# Editing a minibinder along a strand of a Rhizobium protein

The surface we set our eyes on was an exposed β-strand, flanked by neighbouring strands and a loop at the end of the chain. It belonged to our target, a carboxypeptidase regulatory-like domain-containing protein from Rhizobium, and a 65-residue minibinder covered it. Every structure and binding effect described here was computed, not measured.

The target: MLAGCGLPLHETVQPQASLTVRSETGTPIQGAQVRLNMRAIPSTAHAVTIVSTDTDGRASFPEVKEWHTRYPLMMHGTVEYRWTWCVSKAGYQDHDERWSVRFSEFKPYAVVTLKEGNSSGCPDTP

The starting binder: MTFSEALRIYLARAARLEREGATGVTLTLREFRFDGRDYYEALLEYRDKNGNLYRYYAREPLAAA

Here is the predicted structure of the unmutated complex.
Amino acid sequence: MLAGCGLPLHETVQPQASLTVRSETGTPIQGAQVRLNMRAIPSTAHAVTIVSTDTDGRASFPEVKEWHTRYPLMMHGTVEYRWTWCVSKAGYQDHDERWSVRFSEFKPYAVVTLKEGNSSGCPDTP
Amino acid sequence: MTFSEALRIYLARAARLEREGATGVTLTLREFRFDGRDYYEALLEYRDKNGNLYRYYAREPLAAA
Repeated sequence: MLAGCGLPLHETVQPQASLTVRSETGTPIQGAQVRLNMRAIPSTAHAVTIVSTDTDGRASFPEVKEWHTRYPLMMHGTVEYRWTWCVSKAGYQDHDERWSVRFSEFKPYAVVTLKEGNSSGCPDTP
Repeated sequence: MTFSEALRIYLARAARLEREGATGVTLTLREFRFDGRDYYEALLEYRDKNGNLYRYYAREPLAAA
């Protein structure tokens, strides 16, 4: 009976976030590609937002919210958002966070240290 | 076209803009399903050398059946 009761939810589809990228010696890495990946579960929706680091090695991401009608009293009637970081720069090994079963482990404000090496680039498919 | 192909095209465009002196270059690419069909949505935002803001938006079907 309650399965037909939809509620408008104001959902955070992108958190306010910032990543600082540094070398092993602590030097900021400018021009690194930073990807903020989003996956919606159990939905098939996903997204990527891509920003290059500035002279301080920083990439910043604004909060984005969307209104969605959801059915919280139904099994799978709502959506859980998960986020991961991927960072790549020529001359450095990639930092590619795998999707975690613990969504609380995403760090919206983080510092990433890249080791020198070869870059394969961030995957095109989240 | 696939999501990966769209991503490559827009990343190449973003890279060209950066080489030409654009700042604040941000690309968002989203895949979603609507009415049984997959779509991508692209937003490319940047400022030119003079500080003028540009936003380019597209929404197109993926892998047309």

The binder's first strand paired with the target's, with Leu27, Leu29 and Glu31 making backbone hydrogen bonds to target Ile50, Val48 and His46, respectively. From the binder's first helix, Phe3 rested on target His46, Leu11 on target Ile50, and Leu7 and Arg8 met target Asp124. A script chose the edits, and each mutant was built on, and compared with, the best design so far, which I'll call the working design.

## p.Glu18Tyr, p.Glu31Pro and p.Phe32Leu

In the prediction, p.Glu18Tyr, p.Glu31Pro and p.Phe32Leu appeared highly detrimental to binding. The binder took a different pose, and its hydrogen bonds from position 18 to target Ser52 and from position 31 to target His46 vanished. Proline lacks an amide hydrogen and suits strand pairing poorly, which made it my main suspect, although it was not tested alone.

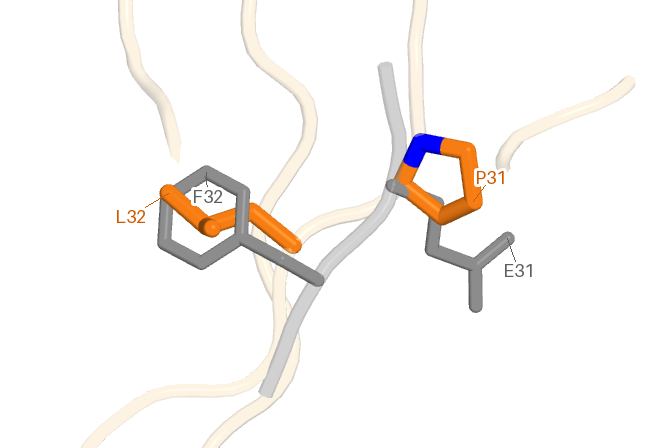
Here are p.Glu31Pro and p.Phe32Leu, with the old binder laid onto the new pose, old side chains gray and new ones orange; target residues, blue in other close-ups, are too distant to be drawn. Here and below, any dashes link polar atoms that lie close in one sampled model; the discussion ignores those that don't recur across predictions.

## p.Glu31Ala and p.Tyr54Arg

The predicted affinity for p.Glu31Ala with p.Tyr54Arg was improved. Ala31 gave up a side-chain hydrogen bond to target His46 but kept the backbone bond and the packing. Position 54, on the third strand, had no lasting target contact before or after. In the helix, Phe3 gained packing on target Val48 and Ser4 on target Asp124, while Glu18 let go of target Ser52. Perhaps the helix had settled more favourably. This mutant became the working design.

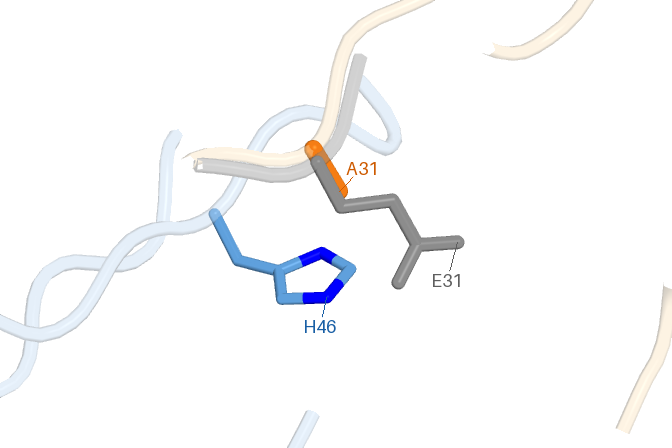
This is p.Glu31Ala beside target His46.

## p.Ser4His and p.Leu7Gln

What happened to predicted binding with p.Ser4His and p.Leu7Gln was that it fell sharply. Both new helix residues hydrogen-bonded to target Asp124, and Gln7 also to target Arg35, but binder Arg8 lost its salt bridge to that aspartate. Polar groups must shed water to enter an interface, and the new bonds may not have repaid that cost.

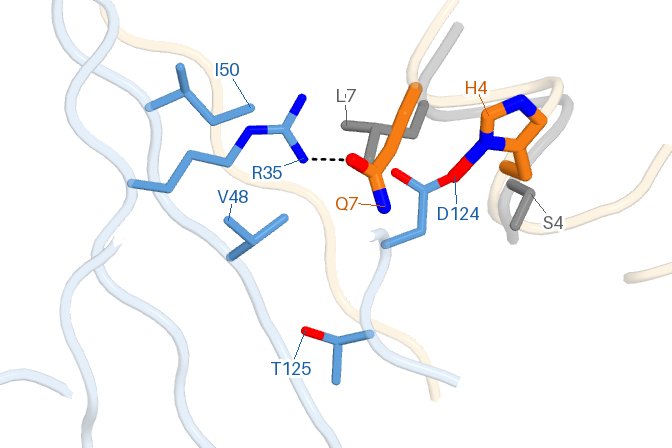
We see p.Leu7Gln and p.Ser4His with target Arg35, Val48, Ile50 and Asp124.

## p.Leu11Ile and p.Leu27Arg

Under p.Leu11Ile and p.Leu27Arg, modelled binding was far worse. Ile11 still leaned on target Ile50, and Arg27 kept its backbone bond, packed against that same residue and added a hydrogen bond to target Ser52. The contacts did not explain the loss. A charge beside a hydrophobic patch, or a β-branched residue in a helix, could have been responsible.

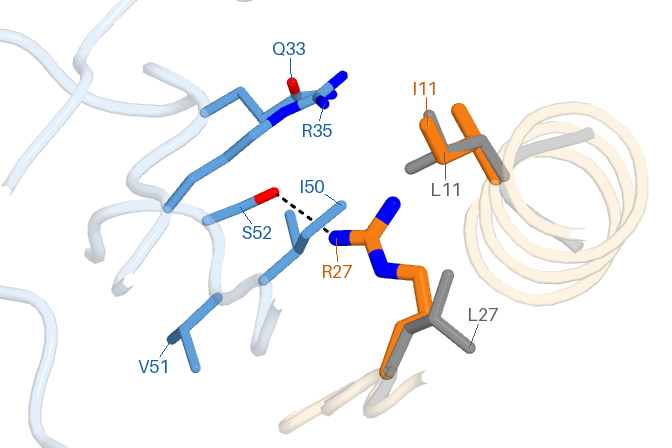
Here p.Leu27Arg and p.Leu11Ile appear with target Gln33, Ile50 and Ser52.

## p.Phe3Ile, p.Arg8Thr and p.Leu27Phe

With p.Phe3Ile, p.Arg8Thr and p.Leu27Phe, the binder was expected to bind much less tightly. Phe3 had covered target His46, Val48 and Thr125, whereas Ile3 reached only target Asp124. That aspartate lost both its salt bridge to binder position 8 and its contact with binder Ser4. Phe27 touched target Ile50 without the backbone bond, so helix and strand both seemed to suffer.

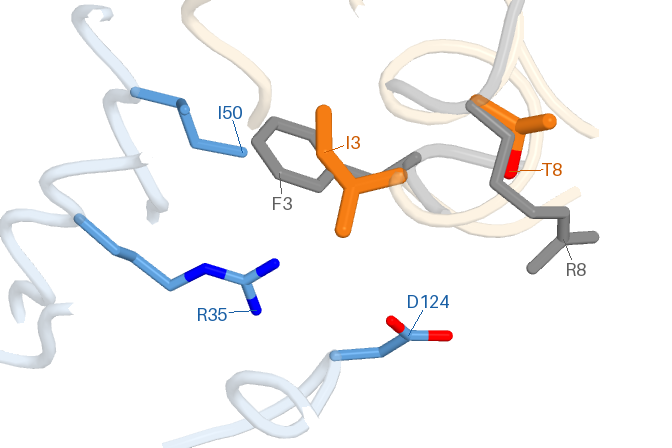
The old binder is laid onto the new pose to show p.Phe3Ile and p.Arg8Thr with target Arg35, Ile50 and Asp124.

## p.Ser4Asp, p.Leu11Glu and p.Ala31Glu

Together, p.Ser4Asp, p.Leu11Glu and p.Ala31Glu appeared severely detrimental to computed binding. Glu11 formed a salt bridge with target Arg35, and Glu31 and Glu18 recovered their original hydrogen bonds. But Glu11 also lay near target Asp124, and Asp4 pressed against it. I inferred that crowding negative charges, one of them on the target's hydrophobic Ile50, outweighed the gains.

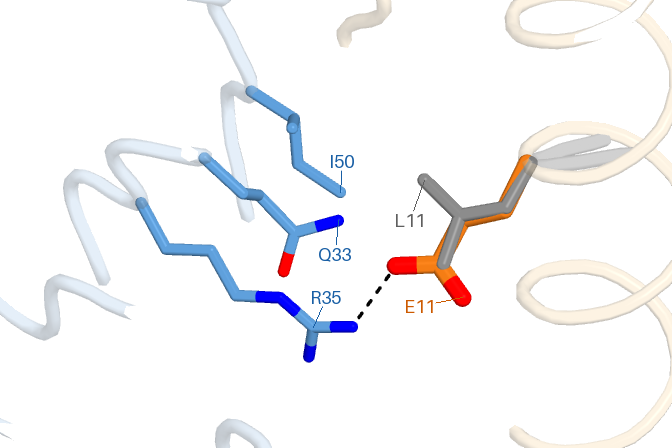
This is p.Leu11Glu among target Gln33, Arg35 and Ile50.

## p.Phe3Ala, p.Thr28Phe and p.Leu29Val

The predicted affinity for p.Phe3Ala, p.Thr28Phe and p.Leu29Val was badly compromised. This mutant could not be placed reliably on the target, so its contacts were unknown. The edits removed the ring at position 3 and the hydroxyl of Thr28, a residue that had hydrogen-bonded to target Thr49, and they shortened the side chain opposite target Val48. Any of these could have mattered.

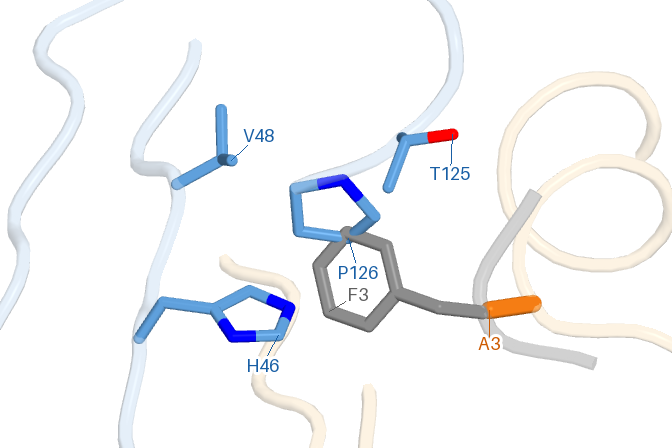
We see p.Phe3Ala with target His46, Val48, Thr125 and Pro126.

## p.Phe3Trp, p.Thr26Ile and p.Glu41Thr

What happened to computed binding with p.Phe3Trp, p.Thr26Ile and p.Glu41Thr was that it went up. Trp3 spread across target His46, Ala47, Val48, Asp124 and Pro126, and hydrogen-bonded to the backbone of that aspartate, as an indole can and a phenyl ring cannot. Binder Ser4 gained a hydrogen bond to target Asp124 too. Ile26 sat on target Val51 as threonine had, and position 41, on the second strand, stayed out of contact. Tryptophan seemed the likeliest contributor, though nothing isolated it. All three edits entered the working design.

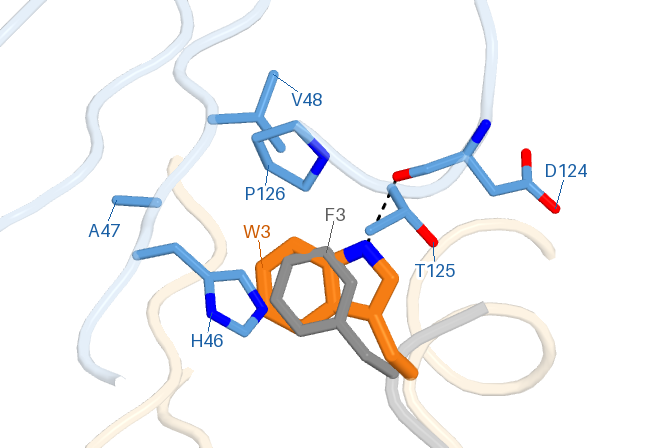
Here is p.Phe3Trp with target His46, Ala47, Val48 and Asp124 to Pro126.

## p.Leu7Glu, p.Arg8Tyr and p.Ala31Thr

Under p.Leu7Glu, p.Arg8Tyr and p.Ala31Thr, predicted binding was worse. Glu7 paired with target Arg35 but sat close to the like charge of target Asp124. Arg8 no longer had a stable contact to lose, and Tyr8 made none. Thr31 added a hydrogen bond to the backbone of target His46, while Trp3 slipped off target Ala47 and Pro126. Repulsion and a less well seated tryptophan were both plausible causes.

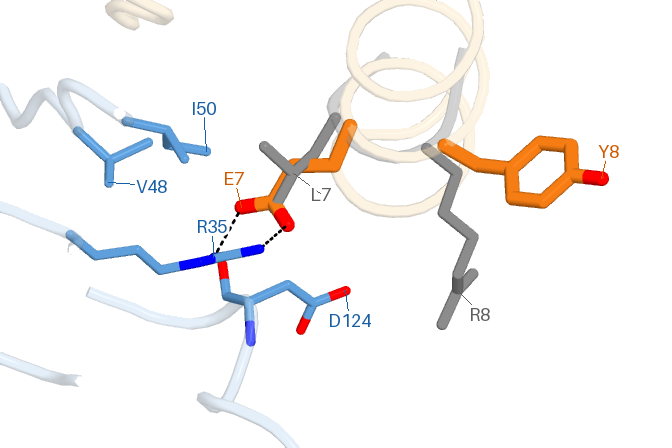
This view shows p.Leu7Glu and p.Arg8Tyr with target Arg35, Val48, Ile50 and Asp124.

## p.Leu7Lys, p.Leu11Trp and p.Ala31Ile

With p.Leu7Lys, p.Leu11Trp and p.Ala31Ile, the binder was expected to hold on far less tightly. Lys7 faced glutamate's dilemma in reverse, bridging to target Asp124 while approaching target Arg35. Trp11 extended beyond target Ile50 to Gln33, Val51 and Ser52. Meanwhile, both Ile31 and Trp3 lost their packing against target His46, suggesting that the added bulk had displaced the binder.

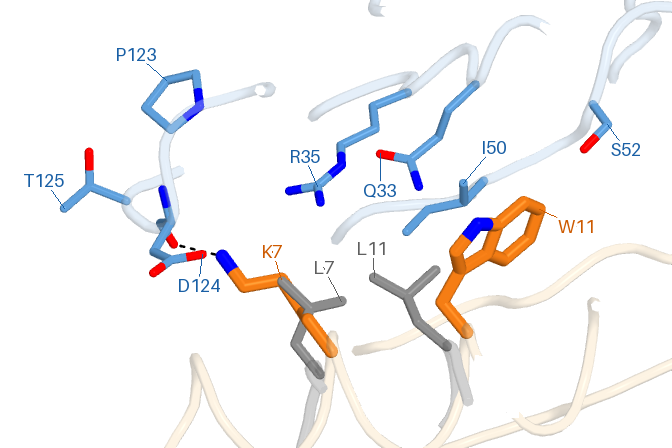
Here are p.Leu7Lys and p.Leu11Trp with target Gln33, Arg35, Ile50, Ser52 and Asp124.

## p.Leu7Lys and p.Leu11Trp

On their own, p.Leu7Lys and p.Leu11Trp appeared strongly detrimental to modelled binding, so the loss did not require Ile31. Lys7 was again caught between the target's two charges, and Trp11 again covered more surface than leucine. Trp3 lost target Ala47, Pro126 and its bond to the Asp124 backbone. Extra contacts in the middle of the helix apparently came at the expense of its start.

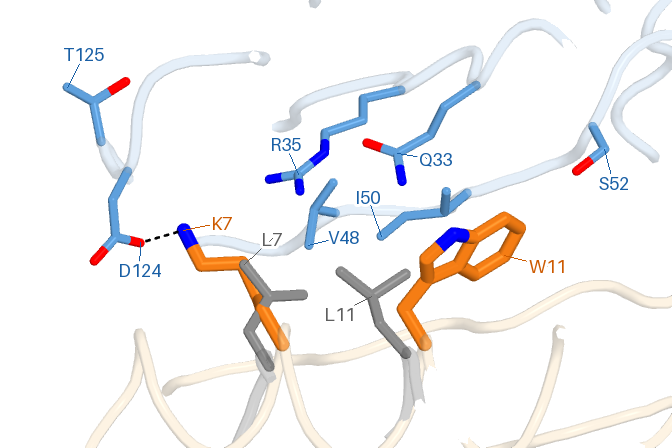
We see p.Leu7Lys and p.Leu11Trp with target Arg35, Val48, Ile50 and Asp124.

## p.Ile26Leu, p.Leu29Ile and p.Arg30Gln

The computed affinity for p.Ile26Leu, p.Leu29Ile and p.Arg30Gln was essentially unaltered. Along the strand, Leu26 reached target Thr49 and Pro62 as well as Val51, and Ile29 kept the backbone bond. Gln30 stayed on target Ala47 but gave up the salt bridge to target Glu66. Either that bridge was worth little or the new packing offset it. The working design stayed as it was.

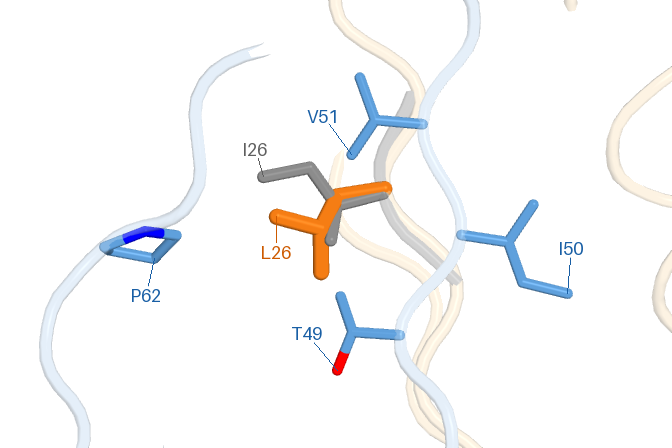
This is p.Ile26Leu with target Thr49, Ile50, Val51 and Pro62.

## p.Ser4Asn and p.Arg33Phe

What happened to predicted binding with p.Ser4Asn and p.Arg33Phe was that it more or less stayed put. Asn4 touched target Asp124 without serine's hydrogen bond, and binder position 33 only grazed target Thr44 with either side chain. The serine's bond therefore looked dispensable. Neither edit was kept.

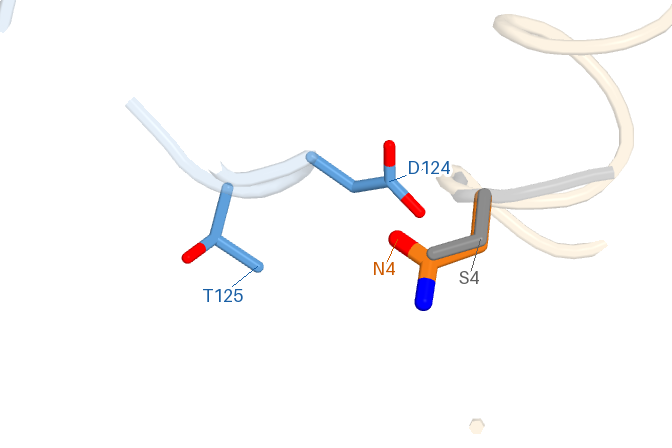
Here is p.Ser4Asn beside target Asp124 and Thr125.

## p.Trp3Leu and p.Leu11Met

Under p.Trp3Leu and p.Leu11Met, computed binding was worse. Met11 lay on target Ile50 as leucine had, but of all the tryptophan's partners, Leu3 retained only target His46. That pointed to the missing indole, without clearing the methionine.

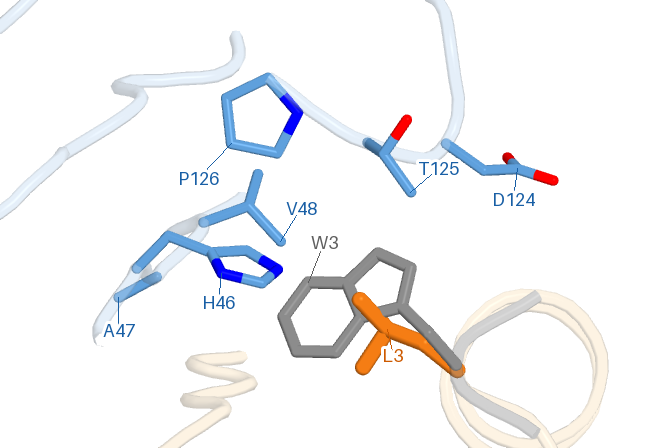
We see p.Trp3Leu with target His46, Ala47, Val48 and Asp124 to Pro126.

## p.Leu27Tyr and p.Phe32Leu

With p.Leu27Tyr and p.Phe32Leu, the binder was expected to bind less tightly. Tyr27 preserved the backbone bond and packing with target Ile50, Leu32 lost only a glancing contact with target Ala45, and Ile26 gained target Pro62. These contacts offered little explanation, and the cost may have lain in the binder's own packing.

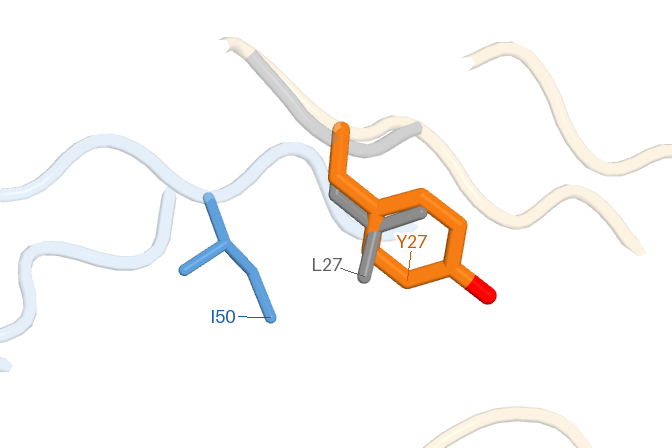
This is p.Leu27Tyr beside target Ile50.

## p.Leu7Phe, p.Leu11Asn and p.Arg33Gln

The edits p.Leu7Phe, p.Leu11Asn and p.Arg33Gln appeared detrimental to predicted binding. Phe7 added contacts with target Arg35, Val48 and Ile50, but Asn11 traded packing on target Ile50 for a hydrogen bond to target Gln33. The binder's own Gln33 made no lasting contact, and Trp3 lost target Ala47. Removing hydrophobic cover at position 11 may have cost more than the new ring supplied.

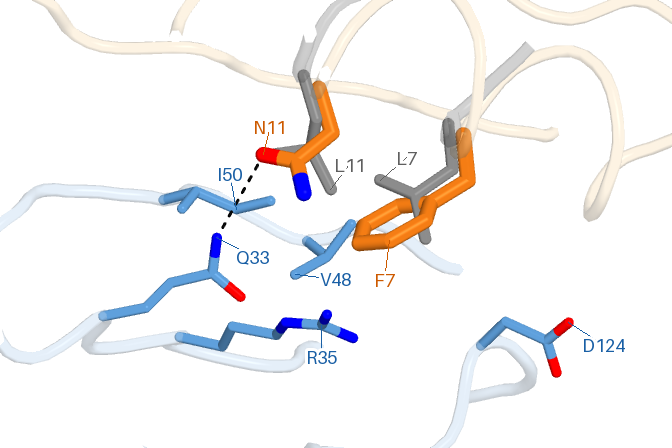
Here p.Leu7Phe and p.Leu11Asn appear with target Gln33, Arg35, Val48, Ile50 and Asp124.

## p.Leu29Ile and p.Arg30Lys

The modelled affinity for p.Leu29Ile with p.Arg30Lys was about the same. Ile29 maintained the backbone bond to target Val48, and Lys30 reproduced arginine's packing on target Ala47 and its salt bridge to target Glu66. These conservative edits seemed tolerated, but were not carried forward.

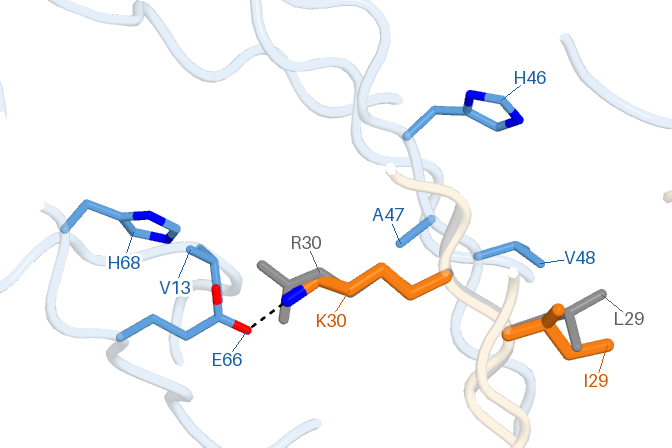
We see p.Arg30Lys and p.Leu29Ile with target Ala47, Val48 and Glu66.

## The design with p.Phe3Trp, p.Thr26Ile, p.Glu31Ala, p.Glu41Thr and p.Tyr54Arg

The best design overall was the eighth mutant, which carried these five edits. It was predicted to bind far better than the starting binder, and its interface was modelled with confidence.

Its sequence: MTWSEALRIYLARAARLEREGATGVILTLRAFRFDGRDYYTALLEYRDKNGNLRRYYAREPLAAA

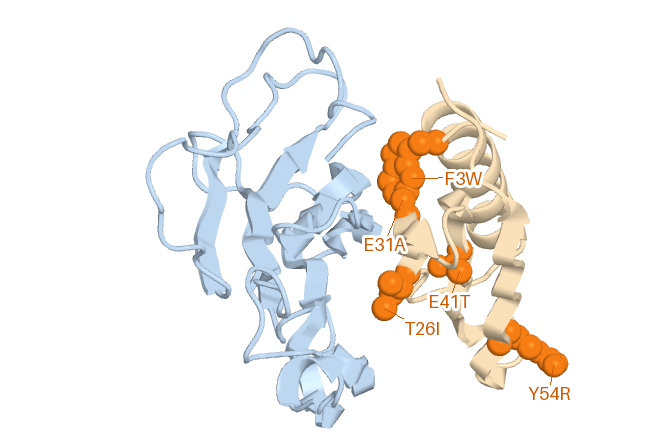
In the whole final complex, the target is pale blue, the binder pale orange, and side chains that differ from the start are orange spheres.

So what did this target want? Because edits always came in groups, my answer for any single position is an inference. The predictions favoured an intact strand pairing, from binder positions 27, 29 and 31 to target Ile50, Val48 and His46. They favoured leucine at 27 and a small alanine at 31, and accepted leucine or isoleucine at 26 and 29. Thr28 supplied a hydrogen bond to target Thr49, while position 30 tolerated arginine, lysine or glutamine.

On the binder's helix, they favoured tryptophan at 3, spanning the target's strand and terminal loop, a small neutral polar residue at 4, and leucines at 7 and 11. They disfavoured mutants with proline in the pairing strand, a smaller non-aromatic residue at 3, arginine or an aromatic ring at 27, or charged and polar residues at 7 and 11, where target Arg35 and Asp124 lay close enough together that a charge attracted by one could be repelled by the other.